Designing a minibinder against a DUF4258 domain-containing protein

The target is a bacterial DUF4258 domain-containing protein.

Target sequence: MREVPNQIISLVKDHQVLFSAKARHQLDTGIFDSDDLIHSVLYGQVVKKERDEERAFHYKYTIIGPARSGITIYSCGKIVNLLEKAYFIITFHETR

Starting minibinder sequence: GSAALTDIEKRIIYLAASGPGAKETIEDVEEINDADVRHPVAYRAIQRVSEADLKKALGKDWDKAKALIEEYEKAYLEYNKKYLKNQ

Predicted starting complex, target first:
């Protein structure tokens, strides 16, 4: 496992984070809020880094890290350019 | 479902960013294909361009653009309050 890239850490700390419709639905109906996802990225580790087949030189990151409660979250996200850089969280789930 | 940006939306993005940056933004918004992601992008775009410059660039389309700007601002404020906390 590897450290979360400093660029992702900076984006998340600056609240330059976006959530997919799937992630927003899970936040609305589950036991985690957006702060839990942010915490899991800030204190997590990269377990997989995949080249995004749709965009050359773009990467998807699978990050494992704790929610504020300590429950482990797996999330998948990528850096996007939306007039500014942002970290886009695509999916997440707790792990046991 | 297609989340293709309208001509007016693309024109606003091109005013807010340089050509390469605007193109990349349009590509990322359309790939994400999520209507709510448009609202943060549109809000950032309108904050970067004065109303006078928007009116000048959009001409007869200004009334349509004004309605979109108002819709995007409202939607972004709701998104920010719900997911980004404390603006």
């Amino acid at each position: 496992m590897r450290e979360v890239p400093n660029q992702i850490i900076s984006l998340v700390k600056d609240h330059q984070v976006l959530f997919s419709a799937k992630a927003r639905h899970q936040l609305d109906t589950g036991i985690f809020d957006s702060d839990d996802l942010i915490h899991s990225v800030l204190y997590g580790q990269v377990v997989k880094k995949e080249r995004d087949e749709e965009r050359a030189f773009h990467y998807k990151y699978t990050i494992i890290g704790p929610a504020r409660s300590g429950i482990t979250i797996y999330s998948c996200g990528k850096i996007v350019n939306l007039l500014e850089k942002a970290y886009f969280i695509i999916t997440f789930h707790e792990t046991r | 479902g297609s989340a293709a940006l309208t001509d007016i939306e693309k024109r606003i993005i091109y005013l807010a960013a340089s050509g390469p940056g605007a193109k990349e933004t349009i590509e990322d918004v359309e790939e994400i294909n999520d209507a709510d992601v448009r609202h943060p992008v549109a809000y950032r775009a309108i904050q970067r361009v004065s109303e006078a410059d928007l009116k000048k660039a959009l001409g007869k389309d200004w009334d349509k653009a004004k309605a979109l700007i108002e819709e995007y601002e409202k939607a972004y404020l709701e998104y920010n309050k719900k997911y980004l906390k404390n603006q």

Every structure and binding outcome described here comes from computation rather than experiment.

The first design mutates the binder's second helix with Glu24→His and Glu31→Trp. Glu24 hydrogen-bonds to target Asn81, while Glu31 forms salt bridges with target Arg55 and Lys78, close to the target's acidic Asp52 and Glu54. Compared with the starting sequence, the predicted outcome is a large loss of binding. His24 bonds instead to the backbone of target Leu83, and Trp31 lies against target Glu54, Lys78 and Phe88. The bulky rings may unsettle the helix's fit, since binder Thr25 also loses contact with target Leu82. The starting sequence remains the running best.

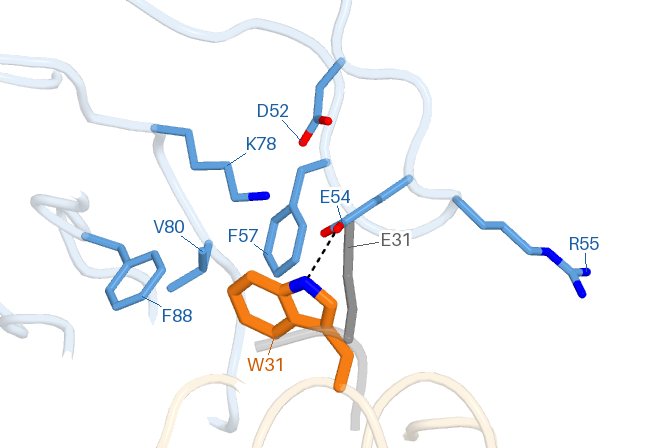
Glu31→Trp near target Glu54, Arg55, Lys78 and Phe88, with the old side chain in gray, the new one in orange and target residues in blue. The close-ups each come from a single predicted structure, whose polar contacts are dashed; some don't hold up in repeat predictions, and the text doesn't count them.

The next design carries Gly21→Val in the second helix and Arg44→Lys in the third. Gly21 has no steady partner, whereas Arg44 touches target Gln16, Leu82, Leu83 and Glu84. With these mutations, the binder is predicted to hold the target more tightly. Val21 rests against target Leu83, and Lys44 keeps only the salt bridge to Glu84. Covering a leucine with a nonpolar side chain is a plausible source of the gain, although the two mutations cannot be separated. This design becomes the running best.

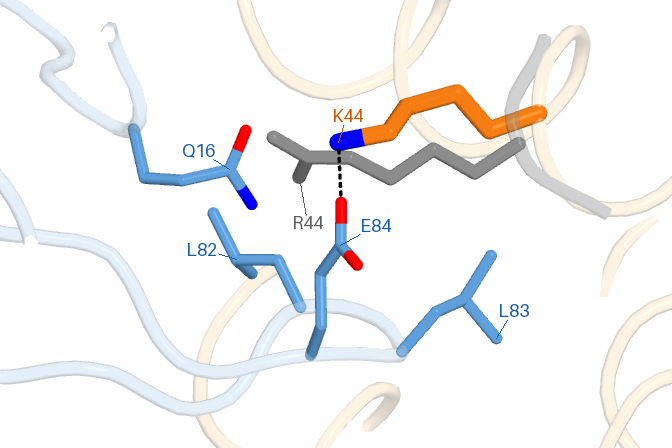
Arg44→Lys beside target Gln16, Leu82, Leu83 and Glu84.

Lys85→His and Gln87→Thr alter the binder's tail, where Lys85 grazes target Asp33 and Asp35, and Gln87 rests on target His15. The variant is predicted to be about equal to the running best in binding. His85 only brushes target Ser34 and Asp35, and Thr87 has no steady partner. These peripheral contacts probably contribute little, and the mutations are not kept.

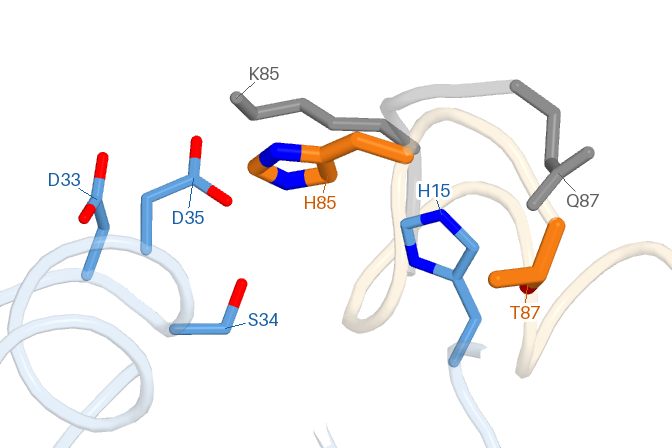
Lys85→His and Gln87→Thr near target His15, Asp33, Ser34 and Asp35.

Glu24→Arg comes next, together with Asp28→Ala. Binder Glu24 bonds to the side chain of target Asn81; binder Asp28 bonds to that residue's backbone, touches target Val80 and pairs with target Arg55. Measured against the running best, the predicted result is a loss. The new arginine still bonds to Asn81, but Ala28 scarcely reaches the target, and binder Glu27 also loses its salt bridge to Arg55. Removing the aspartate's polar links is the likelier cause. The running best stands.

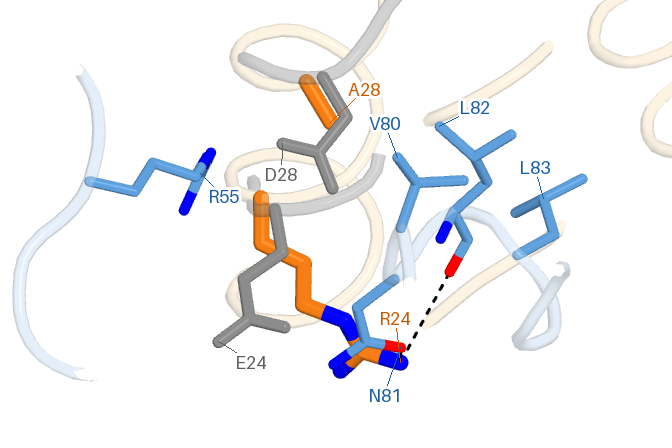
Glu24→Arg and Asp28→Ala beside target Arg55, Val80 and Asn81.

Another design combines Glu24→Lys with Lys44→Leu, replacing the binder's partners for target Asn81 and Glu84, respectively. Once these mutations are made, the binder is expected to bind more loosely. Lys24 touches Asn81 without a hydrogen bond, and Leu44 only skims target Leu83. Giving up a hydrogen bond and a salt bridge for so little nonpolar contact may explain the decline, and neither mutation is retained.

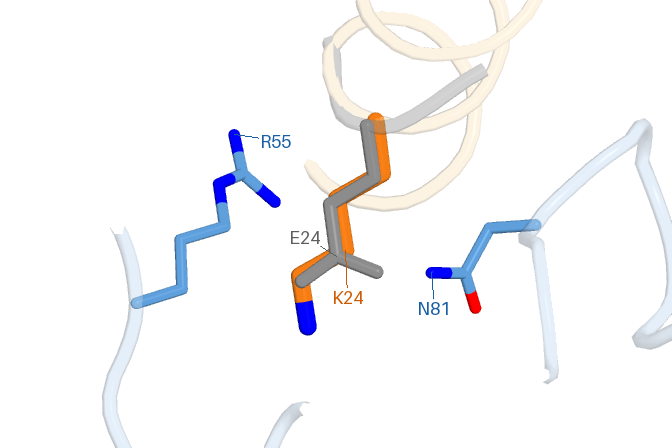
Glu24→Lys near target Arg55 and Asn81.

Ala17→Arg, in a loop, and Ala45→Val, in the third helix, enlarge binder residues that both lightly touch target Leu83. This variant is predicted to be a much weaker binder than the running best. Val45 meets Leu83, while Arg17 finds no steady partner. Binder Val21 loses its contact with Leu83, and binder Thr25 loses its hydrogen bond to that leucine's backbone, suggesting that the added bulk crowds a snug site. Both alanines stay.

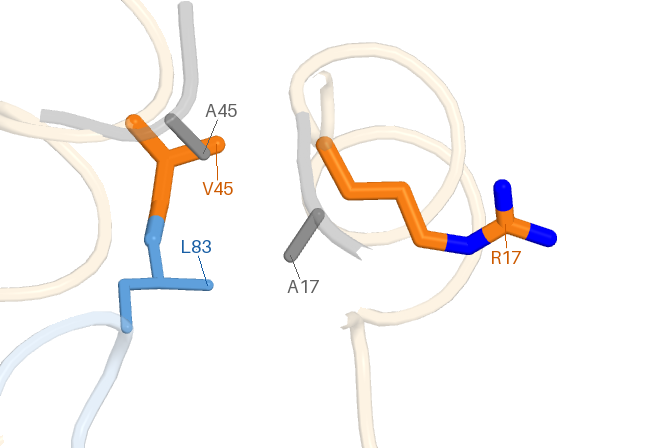
Ala45→Val and Ala17→Arg around target Leu83.

Asp28→Gln and Glu31→Asn neutralize acids in the binder's second helix, which form salt bridges with target Arg55 and Lys78, respectively. Relative to the running best, the computed outcome is a loss of binding. Gln28 preserves the bond to the backbone of target Asn81 and still touches Arg55, but Asn31 makes only glancing contacts. Because that backbone bond survives, the missing charge may matter, particularly at position 28, where alanine also accompanied a loss. The design is set aside.

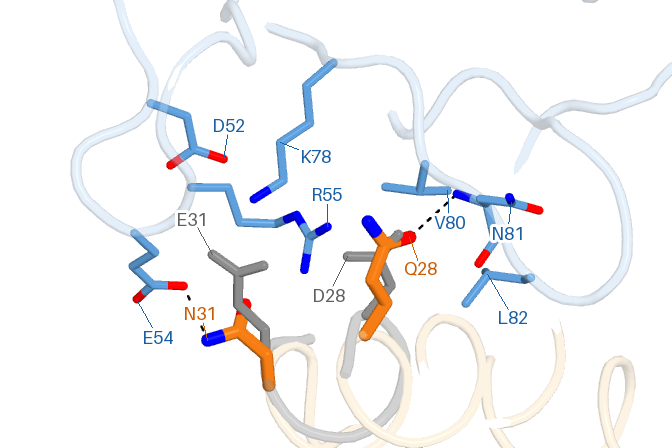
Asp28→Gln and Glu31→Asn near target Arg55, Lys78, Val80 and Asn81.

On the same helix, Glu27→Tyr replaces a salt-bridge partner of target Arg55, and Ile32→Gly removes a side chain that nestles against target Leu82 and Phe88. The binder is now predicted to bind far more loosely. It settles in a different orientation, with neither new residue in steady contact. Glycine leaves the nonpolar patch uncovered and tends to destabilize helices, which may compound the loss of the salt bridge. The running best is unchanged.

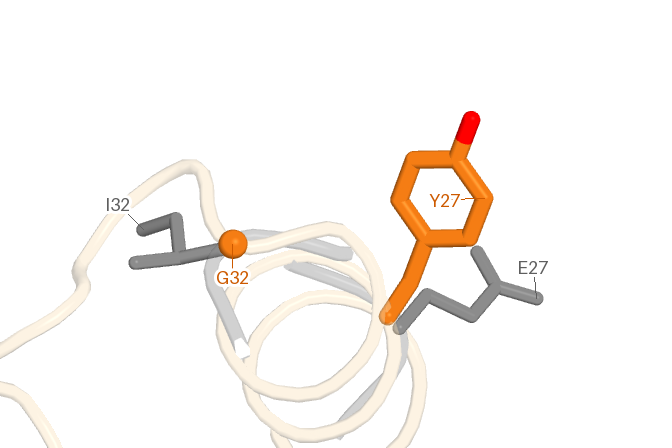
Ile32→Gly and Glu27→Tyr, with the old binder laid onto the new pose and no target residue near enough to draw.

The following design makes Val41→Met in the third helix and Tyr83→Asp in the fifth. Val41 touches target Leu82 and Leu83. Tyr83 lies against target Phe19, Arg24 and Leu27 and hydrogen-bonds to target Asp28 and Ser34. The variant is a far weaker binder than the running best, according to the prediction. Met41 keeps both leucine contacts, but Asp83 merely grazes Ser34. The tyrosine is probably the greater sacrifice, since aspartate cannot replace its ring and brings a negative charge to an already acidic region. Neither change is kept.

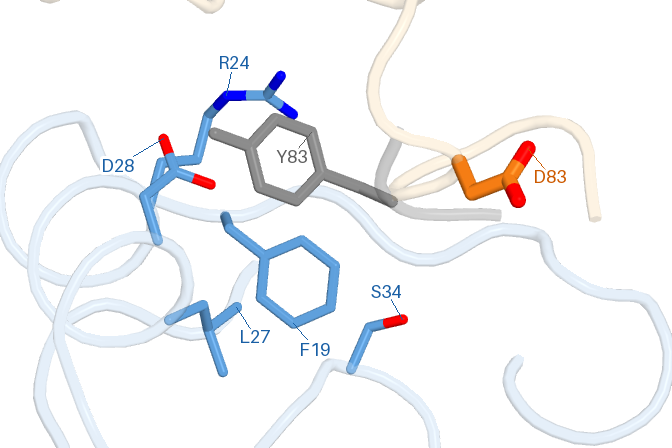
Tyr83→Asp beside target Phe19, Arg24, Leu27, Asp28 and Ser34.

Glu24→Tyr and Arg48→Gln change the binder residue that bonds to target Asn81 and a third-helix residue that leans on target Leu83. The predicted outcome, set against the running best, is a large loss. No reliable bound arrangement emerges, so there are no new contacts to explain the result. The running best carries on.

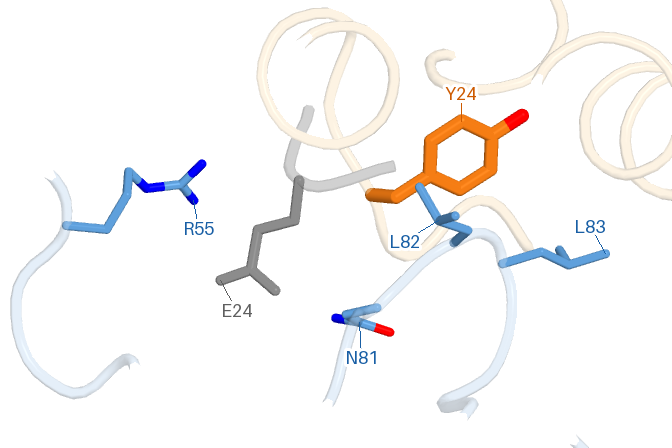
Glu24→Tyr near target Arg55, Asn81, Leu82 and Leu83.

Ala17→Arg is tried again, now with Asp34→His. Ala17 brushes target Leu83, while Asp34, in a binder loop, pairs with target Arg24 and bonds to the backbone of target Ala21. With this pair in place, the modelled binding is much looser. Arg17 reaches Leu83, but His34 has no steady partner. As in the earlier Arg17 design, binder Val21 loses its contact with Leu83 and binder Thr25 its bond to it. The repetition suggests that arginine disturbs this site, and the missing aspartate may add to the cost. The design is dropped.

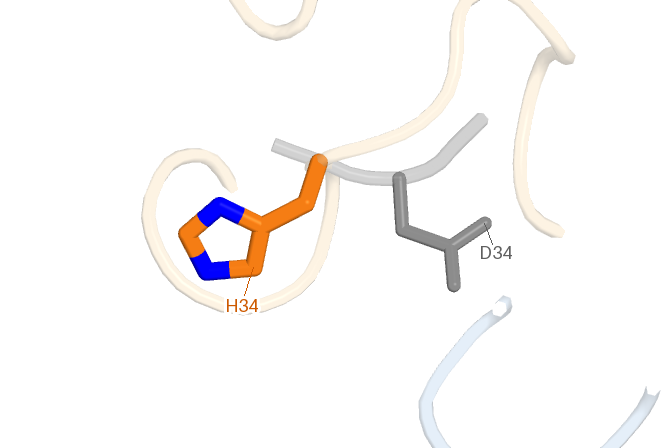
Asp34→His, with the old binder laid onto the new pose and no target residue near enough to draw.

Lys44→Asn and Gln87→His replace the binder residues that pair with target Glu84 and touch target His15, respectively. This variant is predicted to bind more weakly than the running best. Asn44 bonds to the backbone of target Leu82, and His87 bonds to His15. However, the Glu84 salt bridge disappears, binder Val21 leaves target Leu83, and binder Ile32 leaves Leu82. The new hydrogen bonds apparently do not repay those losses, so the running best remains.

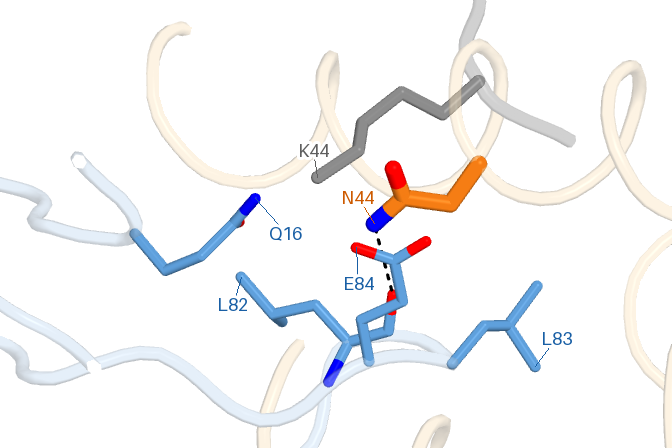
Lys44→Asn beside target Gln16, Leu82, Leu83 and Glu84.

The next design introduces Glu70→Pro in the binder's fifth helix and Leu84→Ile in its tail. Glu70 has no steady target contact, and Leu84 skims target His15, Val17 and Phe19. With the running best as the reference, the predicted outcome is a gain. Ile84 settles against Val17, and binder Glu24 acquires a salt bridge to target Lys85, although binder Asp34 loses its bond to target Ala21. Isoleucine's branching may suit the nonpolar strand surface; Pro70 stays off the interface, so any effect it has is presumably indirect. Both mutations enter the running best.

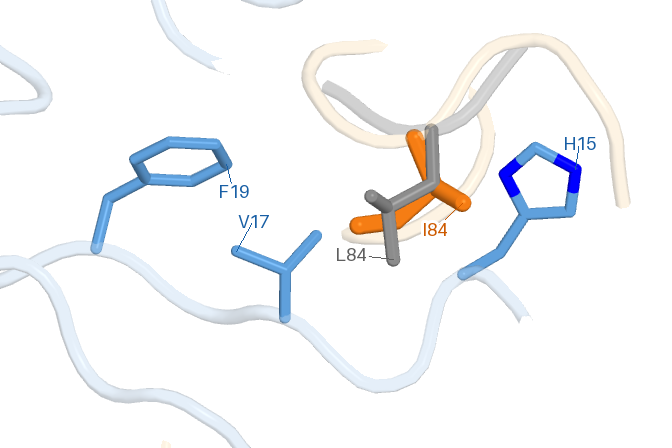
Leu84→Ile beside target His15, Val17 and Phe19.

Thr25→His and Ala45→Leu follow. Thr25, in the binder's second helix, bonds to the backbone of target Asn81 and Leu83 and touches target Leu82 and Leu83; Ala45 lightly meets Leu83. The mutated binder is predicted to hold the target far more loosely. Both new side chains touch Leu83, but position 25 loses its backbone bonds. Threonine's compact shape and hydroxyl probably suit this close approach, and Leu45 may add crowding, as suspected for valine there. The design is not adopted.

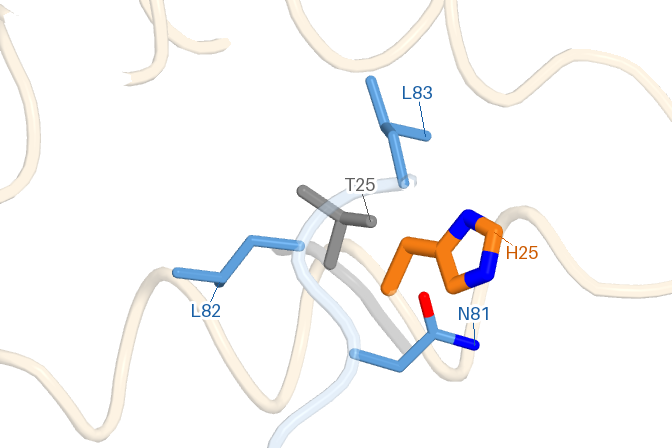
Thr25→His beside target Asn81, Leu82 and Leu83.

Glu27→Asn is combined with Val37→Ala in the binder's third helix. Glu27 pairs with target Arg55, and Val37 has slight contact with target Arg24 and Leu82. The variant is expected to be a weaker binder than the running best. Asn27 hardly reaches Arg55, and Ala37 just grazes target Leu18. The lost salt bridge and the smaller nonpolar surface could each contribute. The running best is kept.

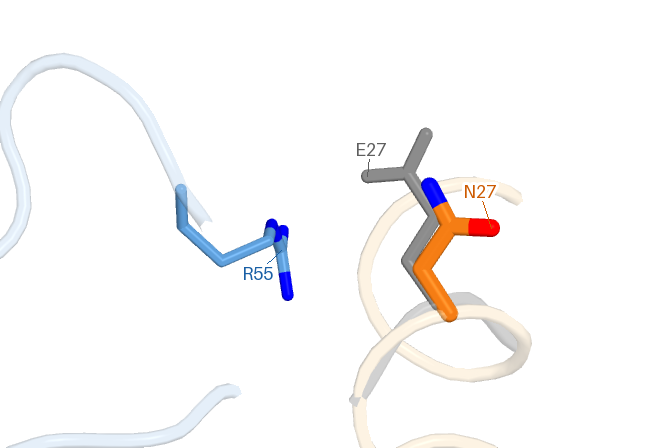
Glu27→Asn near target Arg55.

Val37→Ile and Ala42→Met both enlarge residues of the binder's third helix. Val37 brushes target Arg24 and Leu82, and Ala42 has no steady partner on the target. The computed binding outcome is a gain over the running best. Ile37 now rests against target Leu18, while Met42 remains out of contact. The extra carbon at position 37 probably fills a gap, consistent with the poorer alanine design, though an indirect contribution from methionine is possible. This becomes the running best.

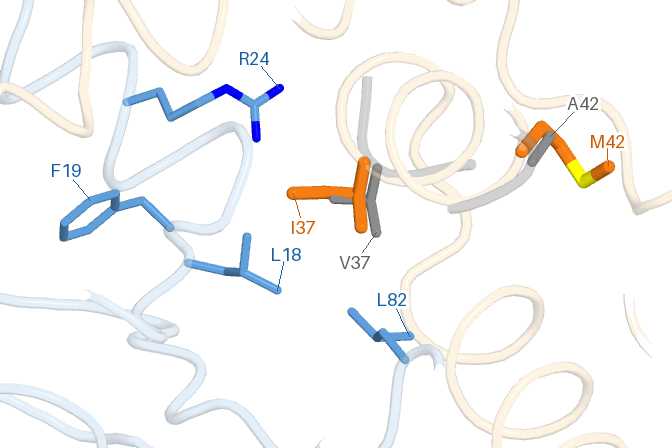
Val37→Ile and Ala42→Met, with target Leu18, Phe19, Arg24 and Leu82.

Glu24→Arg and Glu31→Lys reverse charges on the binder's second helix. Glu24 at this stage pairs with target Arg55 and Lys85 and bonds to target Asn81; Glu31 pairs with target Arg55 and Lys78, near target Asp52. After these mutations, the binder is predicted to bind about as before. The arginine still touches Asn81, and Lys31 lies along target Glu54 and bonds to its backbone. The target's mixed charges here may accommodate either sign. Neither glutamate appears indispensable, so earlier losses at these positions may reflect the particular replacements or their companion mutations. The running best does not change.

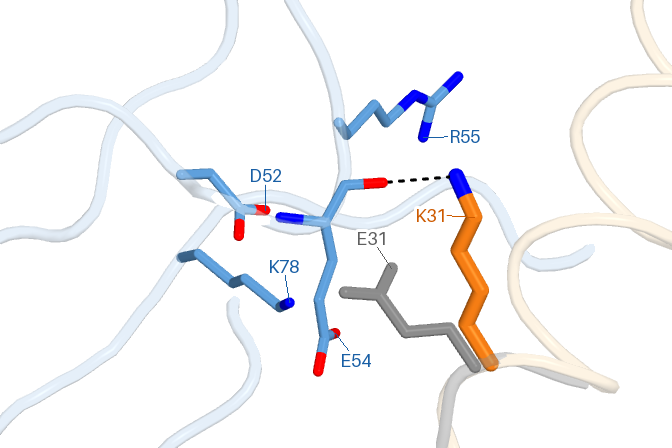
Glu31→Lys among target Asp52, Glu54, Arg55 and Lys78.

Glu31→Asn returns alongside Val41→Gly. Binder Glu31 pairs with target Arg55 and Lys78, and binder Val41 covers target Leu82 and Leu83. The variant is predicted to bind less well than the running best. Asn31 only skims target Glu54, Gly41 scarcely touches Leu83, and binder Ile37 shifts from target Leu18 to Phe88. Lost nonpolar contact is a likely cause, and asparagine may be too short to engage the surface as glutamate or lysine does. Neither mutation goes forward.

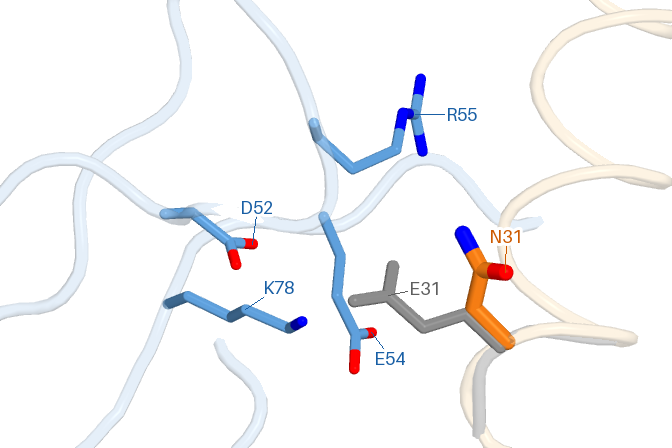
Glu31→Asn among target Asp52, Glu54, Arg55 and Lys78.

Asp34→Tyr and Tyr83→Ile alter the binder's salt-bridge partner for target Arg24 and the ring that lies against target Phe19, Arg24 and Leu27 while bonding to target Asp28. Against the running best, the predicted outcome is a large loss. The complex has no dependable modelled arrangement, so contacts cannot assign the cause, although each position has also been changed in an earlier design with a large loss. The running best stays.

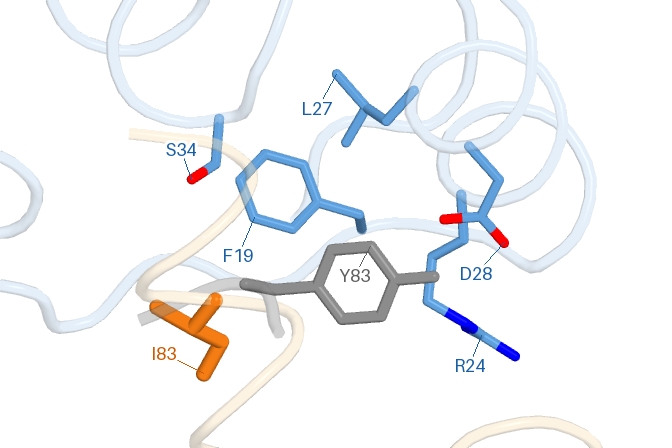
Asp34→Tyr's companion mutation Tyr83→Ile, with the variant laid onto the earlier design's pose beside target Phe19, Arg24, Leu27, Asp28 and Ser34.

The best design overall therefore carries Gly21→Val, Val37→Ile, Ala42→Met, Arg44→Lys, Glu70→Pro and Leu84→Ile. It is predicted to bind far better than the starting sequence, with a confidently modelled interface.

Final minibinder sequence: GSAALTDIEKRIIYLAASGPVAKETIEDVEEINDADIRHPVMYKAIQRVSEADLKKALGKDWDKAKALIPEYEKAYLEYNKKYIKNQ

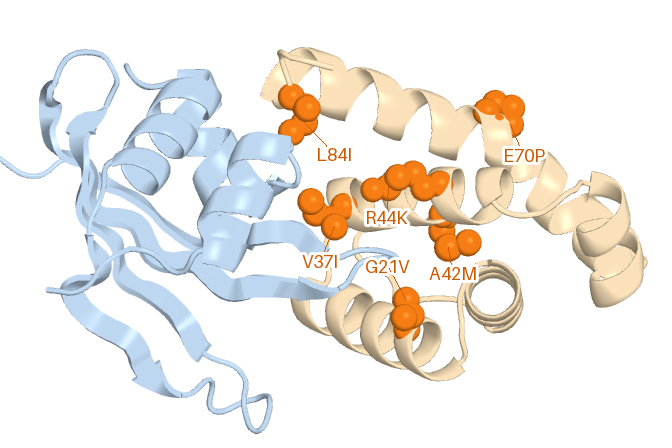
The final complex, with the target in pale blue, the binder in pale orange and side chains that differ from the start as orange spheres.

Because the mutations come in pairs, the lessons for individual positions are inferences. The predictions favor a close nonpolar fit around target Leu82 and Leu83, supplied by binder Val21, Ile32 and Val41, with Thr25 and Asp28 bonding to the target backbone. They favor branched nonpolar residues at binder positions 37 and 84, against target Leu18 and Val17, and tyrosine at position 83 for its ring and hydroxyl. Binder Tyr79 also lies against target Leu18 and Arg24, but is untested.

Among the binder's charged residues, the predictions favor acids at positions 27 and 28 for target Arg55, and at position 34 for target Arg24. Lysine at position 44 fares better than the neutral alternatives, although its salt bridge to target Glu84 is not steady in the final design. Positions 24 and 31 tolerate a joint switch to long basic residues, and positions 85 and 87 appear forgiving. The changes to avoid are added bulk at positions 17, 25 and 45, aromatic rings at 24 and 31, glycine at 32 or 41, and the loss of Asp34 or Tyr83.